Interviewer: The target is pleckstrin homology domain-containing family J member 1-like, from Enteropneusta: MRYNEKELIRLAYQPPEIEGRLLHKQPGSKLREGYRERWCRLRGNFLFYFKTNELGKCNRLEPIGALLMERCRVQHEPRADKPFVFSVAYQDGKHYFVGASDQHCELWVKALRQASFESLRARFLLLQAKLKKLTGSDPLQCEEIQKIQKKHMEREKLLGADS

The starting minibinder is: SIDGFYKLLDIIEKLLDELEKSQGKPGSKKVPIEIAKEAREKAIDAIEELEEELADPDNSDPEEYNMMIDLLEDIIDFLDIIIKALEQ

Structure prediction before any mutation:
Amino acid sequence: MRYNEKELIRLAYQPPEIEGRLLHKQPGSKLREGYRERWCRLRGNFLFYFKTNELGKCNRLEPIGALLMERCRVQHEPRADKPFVFSVAYQDGKHYFVGASDQHCELWVKALRQASFESLRARFLLLQAKLKKLTGSDPLQCEEIQKIQKKHMEREKLLGADS
Amino acid sequence: SIDGFYKLLDIIEKLLDELEKSQGKPGSKKVPIEIAKEAREKAIDAIEELEEELADPDNSDPEEYNMMIDLLEDIIDFLDIIIKALEQ
């Protein structure tokens, strides 16, 4: 999904699903290990990141960037040399984040995994399956439910849900 | 927006929980019908909002907006199945 700059700024000001301070390493040369402190705000399917001021607080007025939480894989990645790391991997690059604890990382990973359109489709599939179980004892039209599930599966193949 | 989708799916999960509770109990269909119709109205409102944004020539990712609309239409079809069954 593409947004113009005004719409991204407007979305960044809405109440966030989760926010907080993280260290962020952008994809790039392996010769540089540049983690930068960012205030991160997850709103919708965008992870916005902001400069922190000299006190470590959010600038609040201008995000310096955003990551679209689609076609990506979010993983808690233990590392021998750096604790509390999770990653967001795209087809063309991998972002690393450092949190305050393993629990802090797991909160972020859970939230980021749930922020995607793919996760919405997966949840809707589970709700469709729940209805199918309920109708197994009292008939809603199982054929119509199967048609909806089949159409959804065909869209997933067409849209290429892999990252 | 994704937040709106999660709220809609939360309502649908609540609907299914109410259907599970009322299974085999005659006369307790008023609350599930009301929940399903509320969710349907929210999905229709969301489609209308997305269609307005899709029509804006300055807003330029029609494929993703169409994907959202398609999911909402599937949710409406799902809710219509439930409403039809409950109103019989």
């Amino acid at each position: 999904m593409r947004y113009n700059e005004k719409e991204l700024i407007r979305l960044a000001y809405q109440p966030p699903e989760i926010e907080g301070r993280l260290l962020h390493k952008q994809p790039g040369s392996k010769l540089r290990e540049g983690y930068r402190e960012r205030w991160c705000r997850l709103r919708g399917n965008f992870l916005f990141y902001f400069k922190t001021n000299e006190l470590g607080k959010c600038n609040r007025l201008e995000p310096i960037g955003a990551l679209l939480m689609e076609r990506c894989r979010v993983q808690h990645e233990p590392r021998a040399d750096k604790p509390f790391v999770f990653s967001v991997a795209y087809q063309d690059g991998k972002h690393y984040f450092v949190g305050a604890s393993d629990q802090h990382c797991e909160l972020w990973v859970k939230a980021l995994r749930q922020a995607s359109f793919e996760s919405l489709r997966a949840r809707f599939l589970l709700l469709q399956a729940k209805l199918k179980k309920l109708t197994g004892s009292d008939p809603l039209q199982c054929e119509e439910i199967q048609k909806i599930q089949k159409k959804h599966m065909e869209r997933e193949k067409l849209l290429g849900a892999d990252s | 927006s994704i937040d709106g989708f999660y709220k809609l799916l939360d309502i649908i999960e609540k609907l299914l929980d109410e259907l599970e509770k009322s299974q085999g109990k005659p006369g307790s269909k008023k609350v599930p019908i009301e929940i399903a119709k509320e969710a349907r109205e929210k999905a229709i409102d969301a489609i209308e909002e997305l269609e307005e944004e899709l029509a804006d020539p300055d807003n330029s990712d029609p494929e993703e907006y169409n994907m959202m609309i398609d999911l909402l239409e599937d949710i409406i079809d799902f809710l219509d199945i439930i409403i039809k069954a409950l109103e019989q």

All structures and binding effects here come from computation, not measurement.

The first variant changes binder aspartate 3 to arginine and glutamate 64 to isoleucine. Asp3 forms a salt bridge with target Arg43 near the like-charged Glu17, while Glu64 touches target Met1 near Glu70. Is this an improvement?

Designer: No, predicted binding is neither better nor worse. Arg3 loses the bridge and only grazes target Glu17, while Ile64 still touches target Met1. Reduced repulsion may offset the lost bridge.

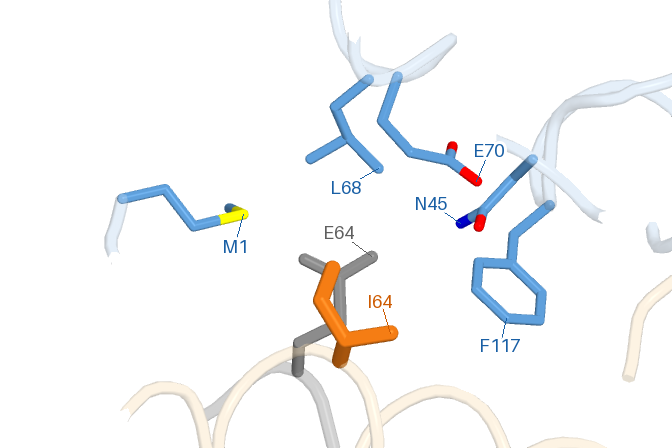
Glutamate 64 to isoleucine, with the old side chain gray, the new one orange, and target residues including Met1 and Glu70 blue. The close-ups each come from a single predicted structure, whose polar contacts are dashed; the description keeps to bonds found in a majority of the models.

Interviewer: Binder Asp17 pairs with target Lys130, and binder Ile75 rests against target Phe124. Does changing aspartate 17 to glycine and isoleucine 75 to alanine make a better binder?

Designer: No, it's predicted to be far poorer, and it cannot be placed reliably on the target. Glycine may destabilize the first helix and alanine may leave a hydrophobic gap, but their effects can't be separated.

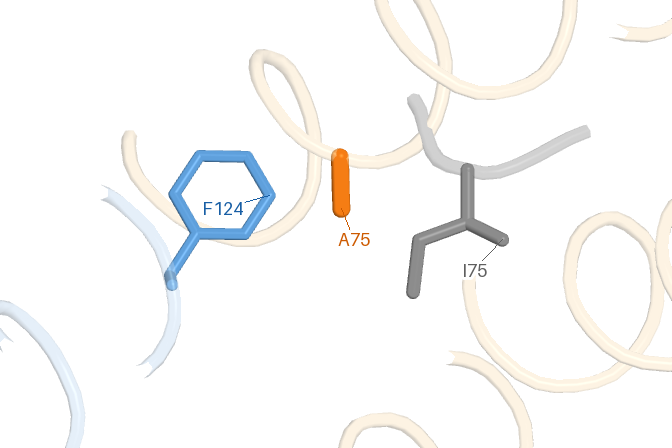
Isoleucine 75 to alanine, beside target Phe124.

Interviewer: Evaluate glutamate 64 to methionine alone, at that binder position beside target Met1 and Glu70.

Designer: There is no discernible effect on predicted affinity. Met64 only brushes target Tyr3 and Asn45, apparently finding little to grip.

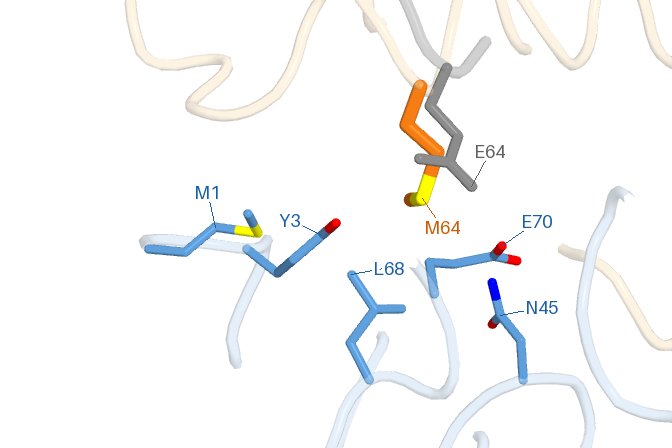
Glutamate 64 to methionine, near target Met1, Tyr3, Asn45 and Glu70.

Interviewer: Phe5, in the binder's first helix, lies against target Leu120. Does phenylalanine 5 to isoleucine improve binding?

Designer: Yes, it's a predicted improvement, and it becomes the template for further mutations. Ile5 still touches Leu120, but the binder shifts: its Tyr6 meets target Glu70 and Arg71, and its Asp10 gains a salt bridge to that arginine. The smaller side chain may permit this new seating.

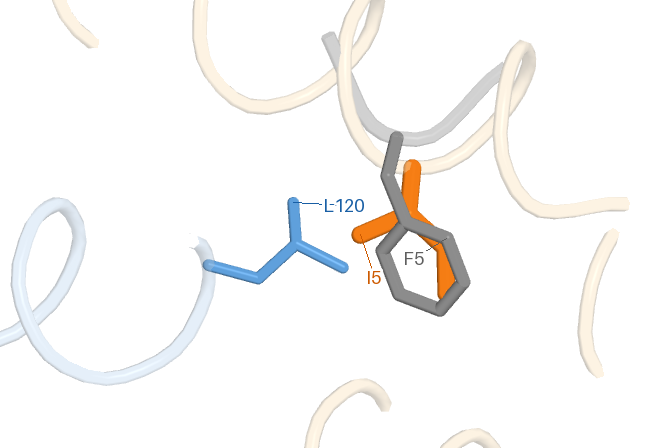
Phenylalanine 5 to isoleucine at target Leu120, with the old binder overlaid on the new pose.

Interviewer: Binder Tyr6 now touches target Glu70, Arg71 and Leu120. Is the tyrosine 6 to glutamate version better than the template?

Designer: Yes, it's predicted to be the better binder, and it is carried forward. Glu6 keeps contact with target Arg71 and Leu120 and hydrogen-bonds to the Arg71 backbone. An acid probably suits this arginine-rich patch.

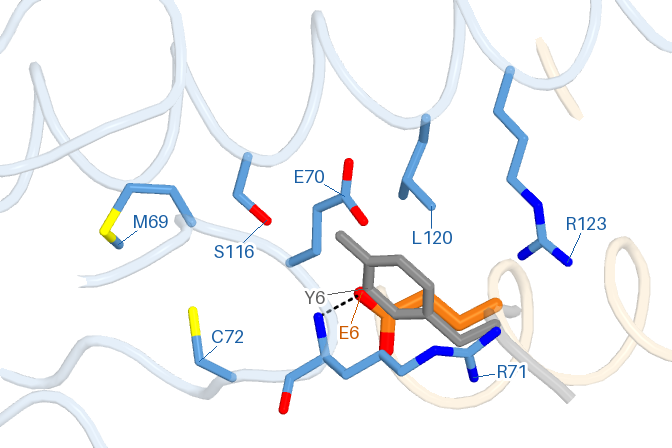
Tyrosine 6 to glutamate, among target Glu70, Arg71, Leu120 and Arg123.

Interviewer: One helical turn along, binder Asp10 bridges target Arg71 and Arg123. How does aspartate 10 to glutamate affect affinity?

Designer: Predicted affinity decreases. Glu10 pairs only with Arg71. The charge is unchanged, so the longer side chain probably fits poorly between the two arginines.

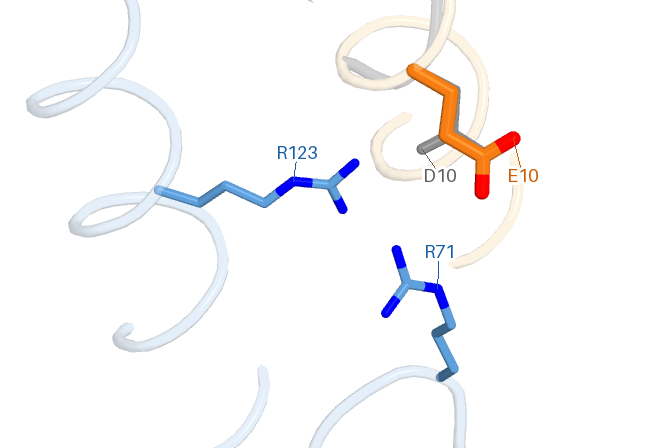
Aspartate 10 to glutamate, overlaid near target Arg71 and Arg123.

Interviewer: At the same bridging position, is aspartate 10 to lysine an improvement?

Designer: No, the prediction is a regression. Lys10 loses both bridges and puts a positive charge near target Arg71, which likely repels it. The template keeps Asp10.

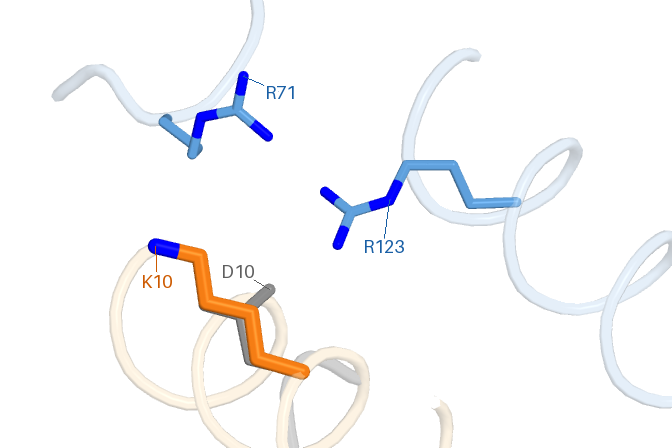
Aspartate 10 to lysine, overlaid near target Arg71 and Arg123.

Interviewer: Gln23, in a binder loop, hydrogen-bonds to the backbone of target Leu134. Does glutamine 23 to leucine give a better binder?

Designer: No, the two are predicted to be on par. Leu23 trades the hydrogen bond for packing against Leu134, while binder Leu16 loses its contact there. The exchange seems roughly even.

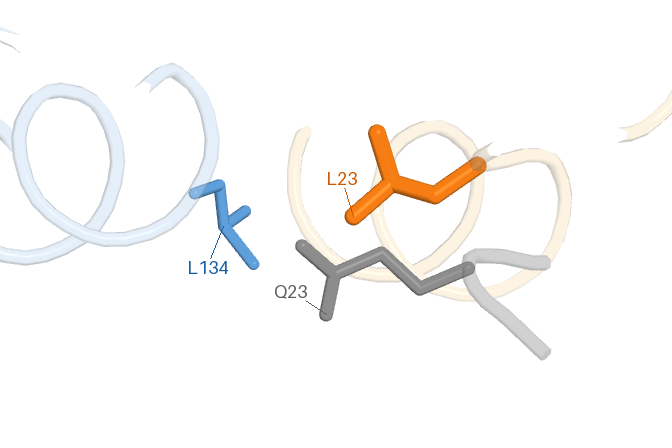
Glutamine 23 to leucine, beside target Leu134.

Interviewer: Binder Ser60 sits in a loop without lasting target contact. Evaluate serine 60 to lysine.

Designer: Computed affinity shows no discernible change. Lys60 finds no steady partner either, which probably explains it.

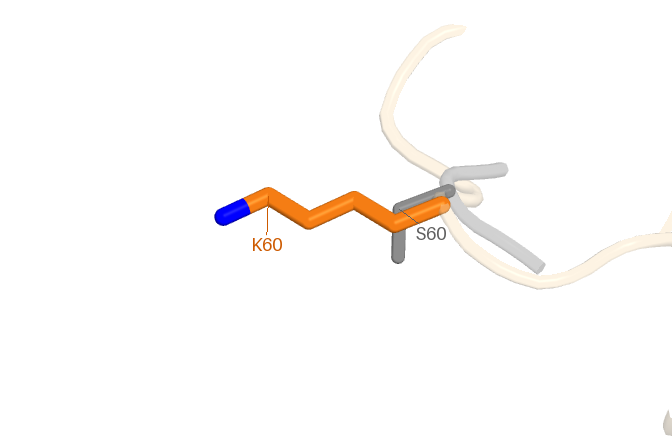
Serine 60 to lysine, with no target residue close enough to draw.

Interviewer: Binder Ile2 touches target Leu120, and Met67, in the binder's third helix, touches target Phe117. Does isoleucine 2 to leucine with methionine 67 to glutamine improve binding?

Designer: Yes, predicted binding improves, and both mutations join the template. Leu2 reaches target Ser116 and Phe117 as well as Leu120. Gln67 stays against Phe117 and hydrogen-bonds to target Gln114, while binder Glu6 gains a salt bridge with target Arg71. Broader packing and added polar contacts may both help, but this variant can't divide the credit.

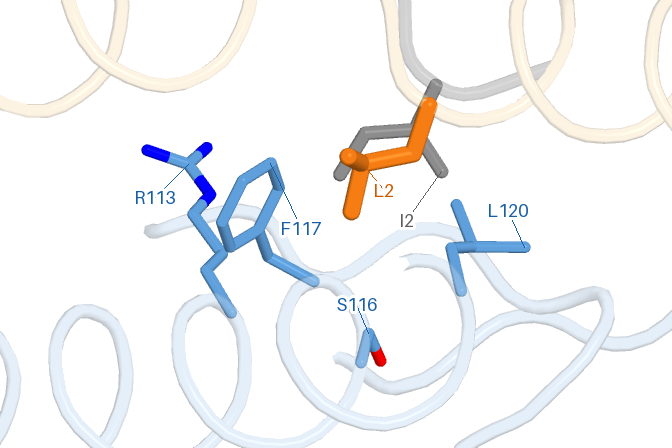
Isoleucine 2 to leucine, near target Ser116, Phe117 and Leu120.

Interviewer: Phe78, in the binder's third helix, contacts target Phe124, Leu127, Gln128 and Leu131. Is the phenylalanine 78 to valine version better?

Designer: No, it's modelled as on par, so Phe78 stays. Val78 keeps all those contacts except Leu127, and binder Leu19 picks up target Leu134. The aromatic ring appears dispensable.

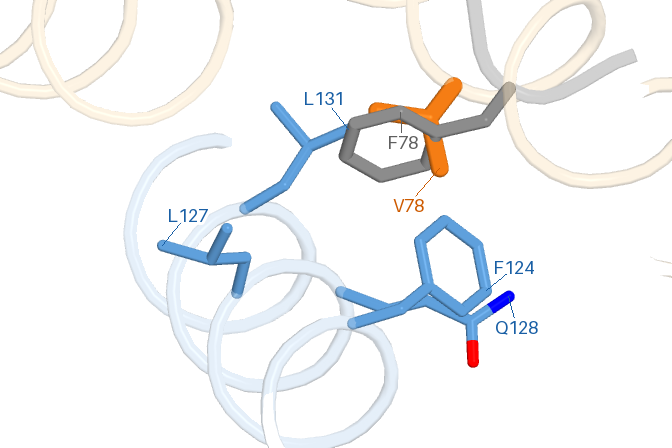
Phenylalanine 78 to valine, facing target Phe124, Leu127, Gln128 and Leu131.

Interviewer: Binder Glu6 holds target Arg71, while binder Leu9 nestles among target Leu120, Arg123, Phe124 and Leu127. Is glutamate 6 to alanine with leucine 9 to tyrosine an improvement?

Designer: No, it's a large predicted regression. Tyr9 keeps the same neighbours, but Ala6 loses Arg71 and makes a backbone hydrogen bond to target Arg123. The binder shifts, and its Asp10, Glu64 and Gln67 lose polar links to target Arg71, Arg113 and Gln114, respectively. The missing acid, the bulkier tyrosine or both could be responsible.

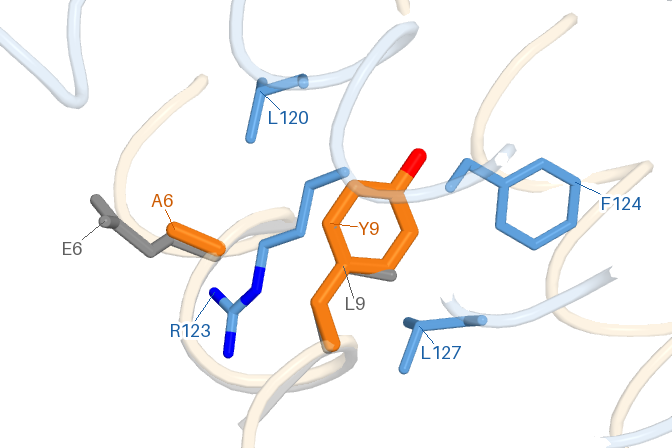
Leucine 9 to tyrosine and glutamate 6 to alanine, overlaid near target Leu120, Arg123, Phe124 and Leu127.

Interviewer: Asp61, in a binder loop, just grazes target Lys110. What does aspartate 61 to glutamate do to affinity?

Designer: Nothing discernible is predicted. Glu61 forms a salt bridge with Lys110, but binder Glu64 loses its own with target Arg113, so the changes may cancel.

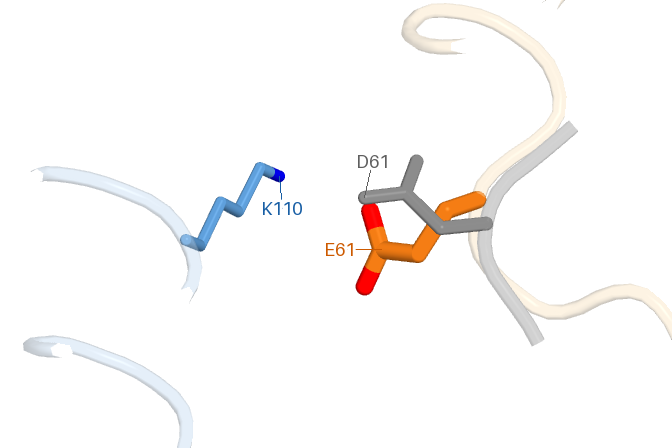
Aspartate 61 to glutamate, beside target Lys110.

Interviewer: Binder Gln67 hydrogen-bonds to target Gln114 and leans on Phe117. Does glutamine 67 to isoleucine improve binding?

Designer: No, modelled binding regresses. Ile67 retains the Phe117 contact but cannot make the hydrogen bond, which suggests that bond contributes.

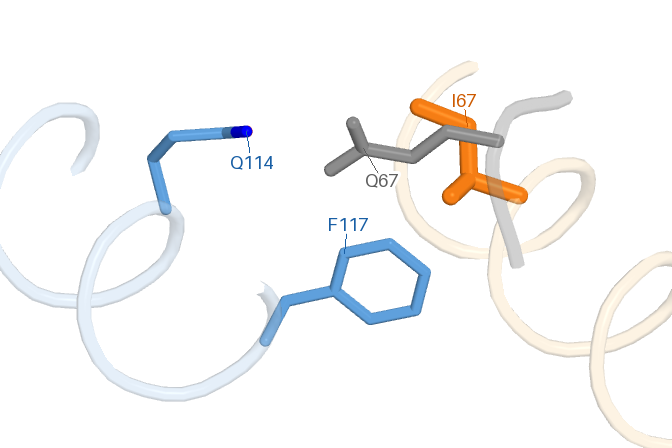
Glutamine 67 to isoleucine, near target Gln114 and Phe117.

Interviewer: Neither Ser1 nor Ser60 of the binder touches the target consistently. Does serine 1 to glycine with serine 60 to lysine make a better binder?

Designer: No, it's predicted to match the template. Neither new residue engages the target. Binder Asp61 gains a bridge to target Lys110 and binder Leu2 loses target Ser116, apparently to little net effect.

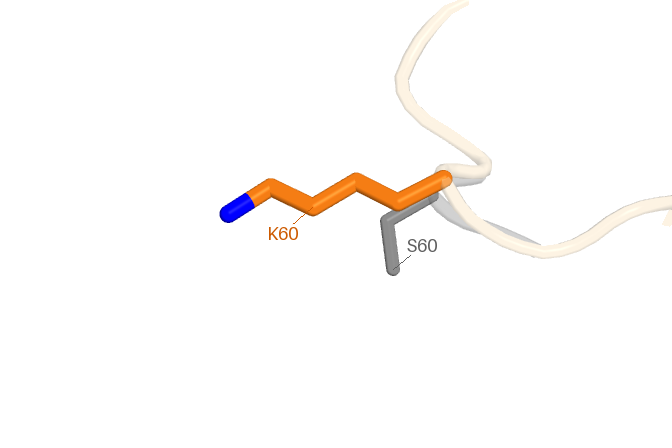
Serine 60 to lysine in overlay, with no target residue near enough to show.

Interviewer: Evaluate serine 60 to lysine alone on this template, where that loop serine still lacks a steady partner.

Designer: Again, there is no discernible effect on predicted affinity. The lysine seems too far from the target to matter.

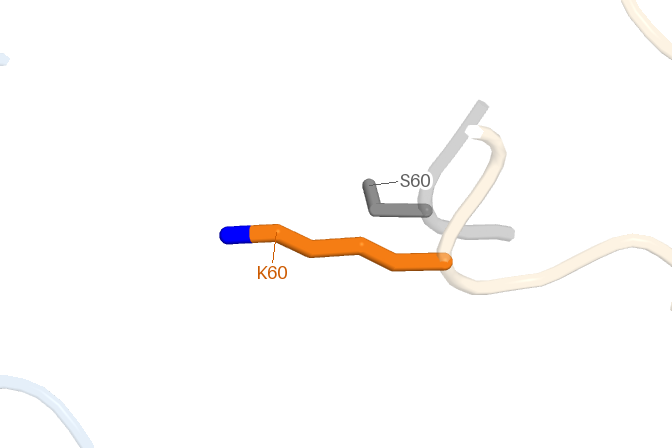
Serine 60 to lysine, with no target residue within drawing range.

Interviewer: In this template, Glu64 of the binder's third helix pairs with target Arg113. Is glutamate 64 to leucine an improvement?

Designer: No, a large regression is predicted. Leu64 settles against target Glu70 and Phe117, the binder shifts, and its Glu6 loses hold of target Arg71. Hydrophobic replacements were tolerated in the starting design, where Glu64 had no bridge to Arg113. The acid probably matters now because it helps anchor the newer pose.

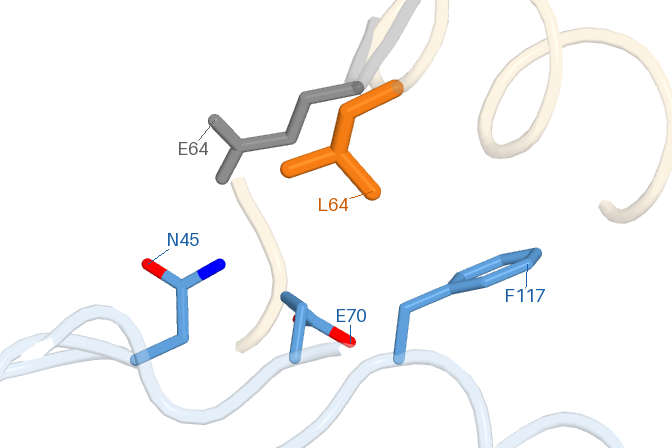
Glutamate 64 to leucine, overlaid near target Asn45, Glu70 and Phe117.

Interviewer: Binder Glu6 engages both the backbone and side chain of target Arg71 and touches Leu120. Is the glutamate 6 to lysine version better?

Designer: No, it's predicted to be a far poorer binder. Lys6 keeps only Leu120, the pose shifts, and binder Asp10 and Glu64 lose their bridges to target Arg71 and Arg113. Reversing the charge likely disrupts the whole network.

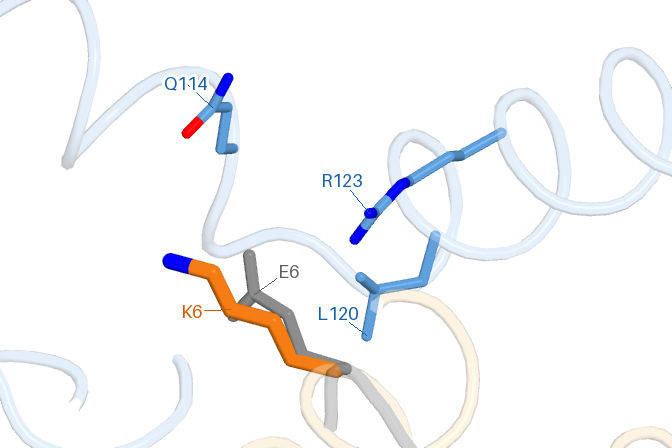
Glutamate 6 to lysine, overlaid near target Gln114, Leu120 and Arg123.

Interviewer: Which design is best overall?

Designer: The one combining isoleucine 2 to leucine, phenylalanine 5 to isoleucine, tyrosine 6 to glutamate and methionine 67 to glutamine. It has a confidently modelled interface and is predicted to bind far better than the start.

Its sequence is: SLDGIEKLLDIIEKLLDELEKSQGKPGSKKVPIEIAKEAREKAIDAIEELEEELADPDNSDPEEYNQMIDLLEDIIDFLDIIIKALEQ

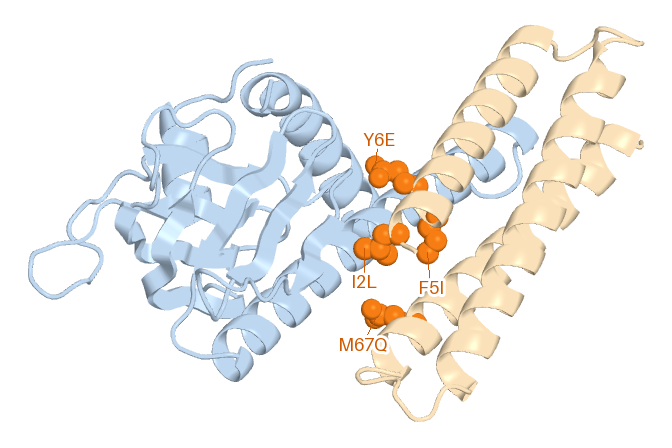
The final complex, with the target pale blue, the binder pale orange and the mutated side chains as orange spheres.

Interviewer: What does this target want from a binder?

Designer: The predictions favor a hydrophobic face along the target helix bearing Phe117, Leu120, Phe124, Leu127, Leu131 and Leu134. Binder Leu2, Ile5, Leu9, Ile12, Leu16, Met68, Leu71, Ile75, Phe78 and Ile82 supply it. Isoleucine is preferred to phenylalanine at position 5, and valine suffices at 78.

They also favor well-placed acids beside that face: binder Glu6 for target Arg71, the short Asp10 between target Arg71 and Arg123, and Glu64 for target Arg113. Binder Glu13 and Asp17 add bridges to target Arg123 and Lys130, and position 67 does best with glutamine, which both packs and hydrogen-bonds. The loop mutations make little predicted difference.

The predictions argue against lysine at binder positions 6 or 10, a longer acid at 10, and hydrophobic replacements at 64 or 67 once their polar contacts are in place. They also disfavor alanine at 6 combined with tyrosine at 9, and glycine at 17 combined with alanine at 75.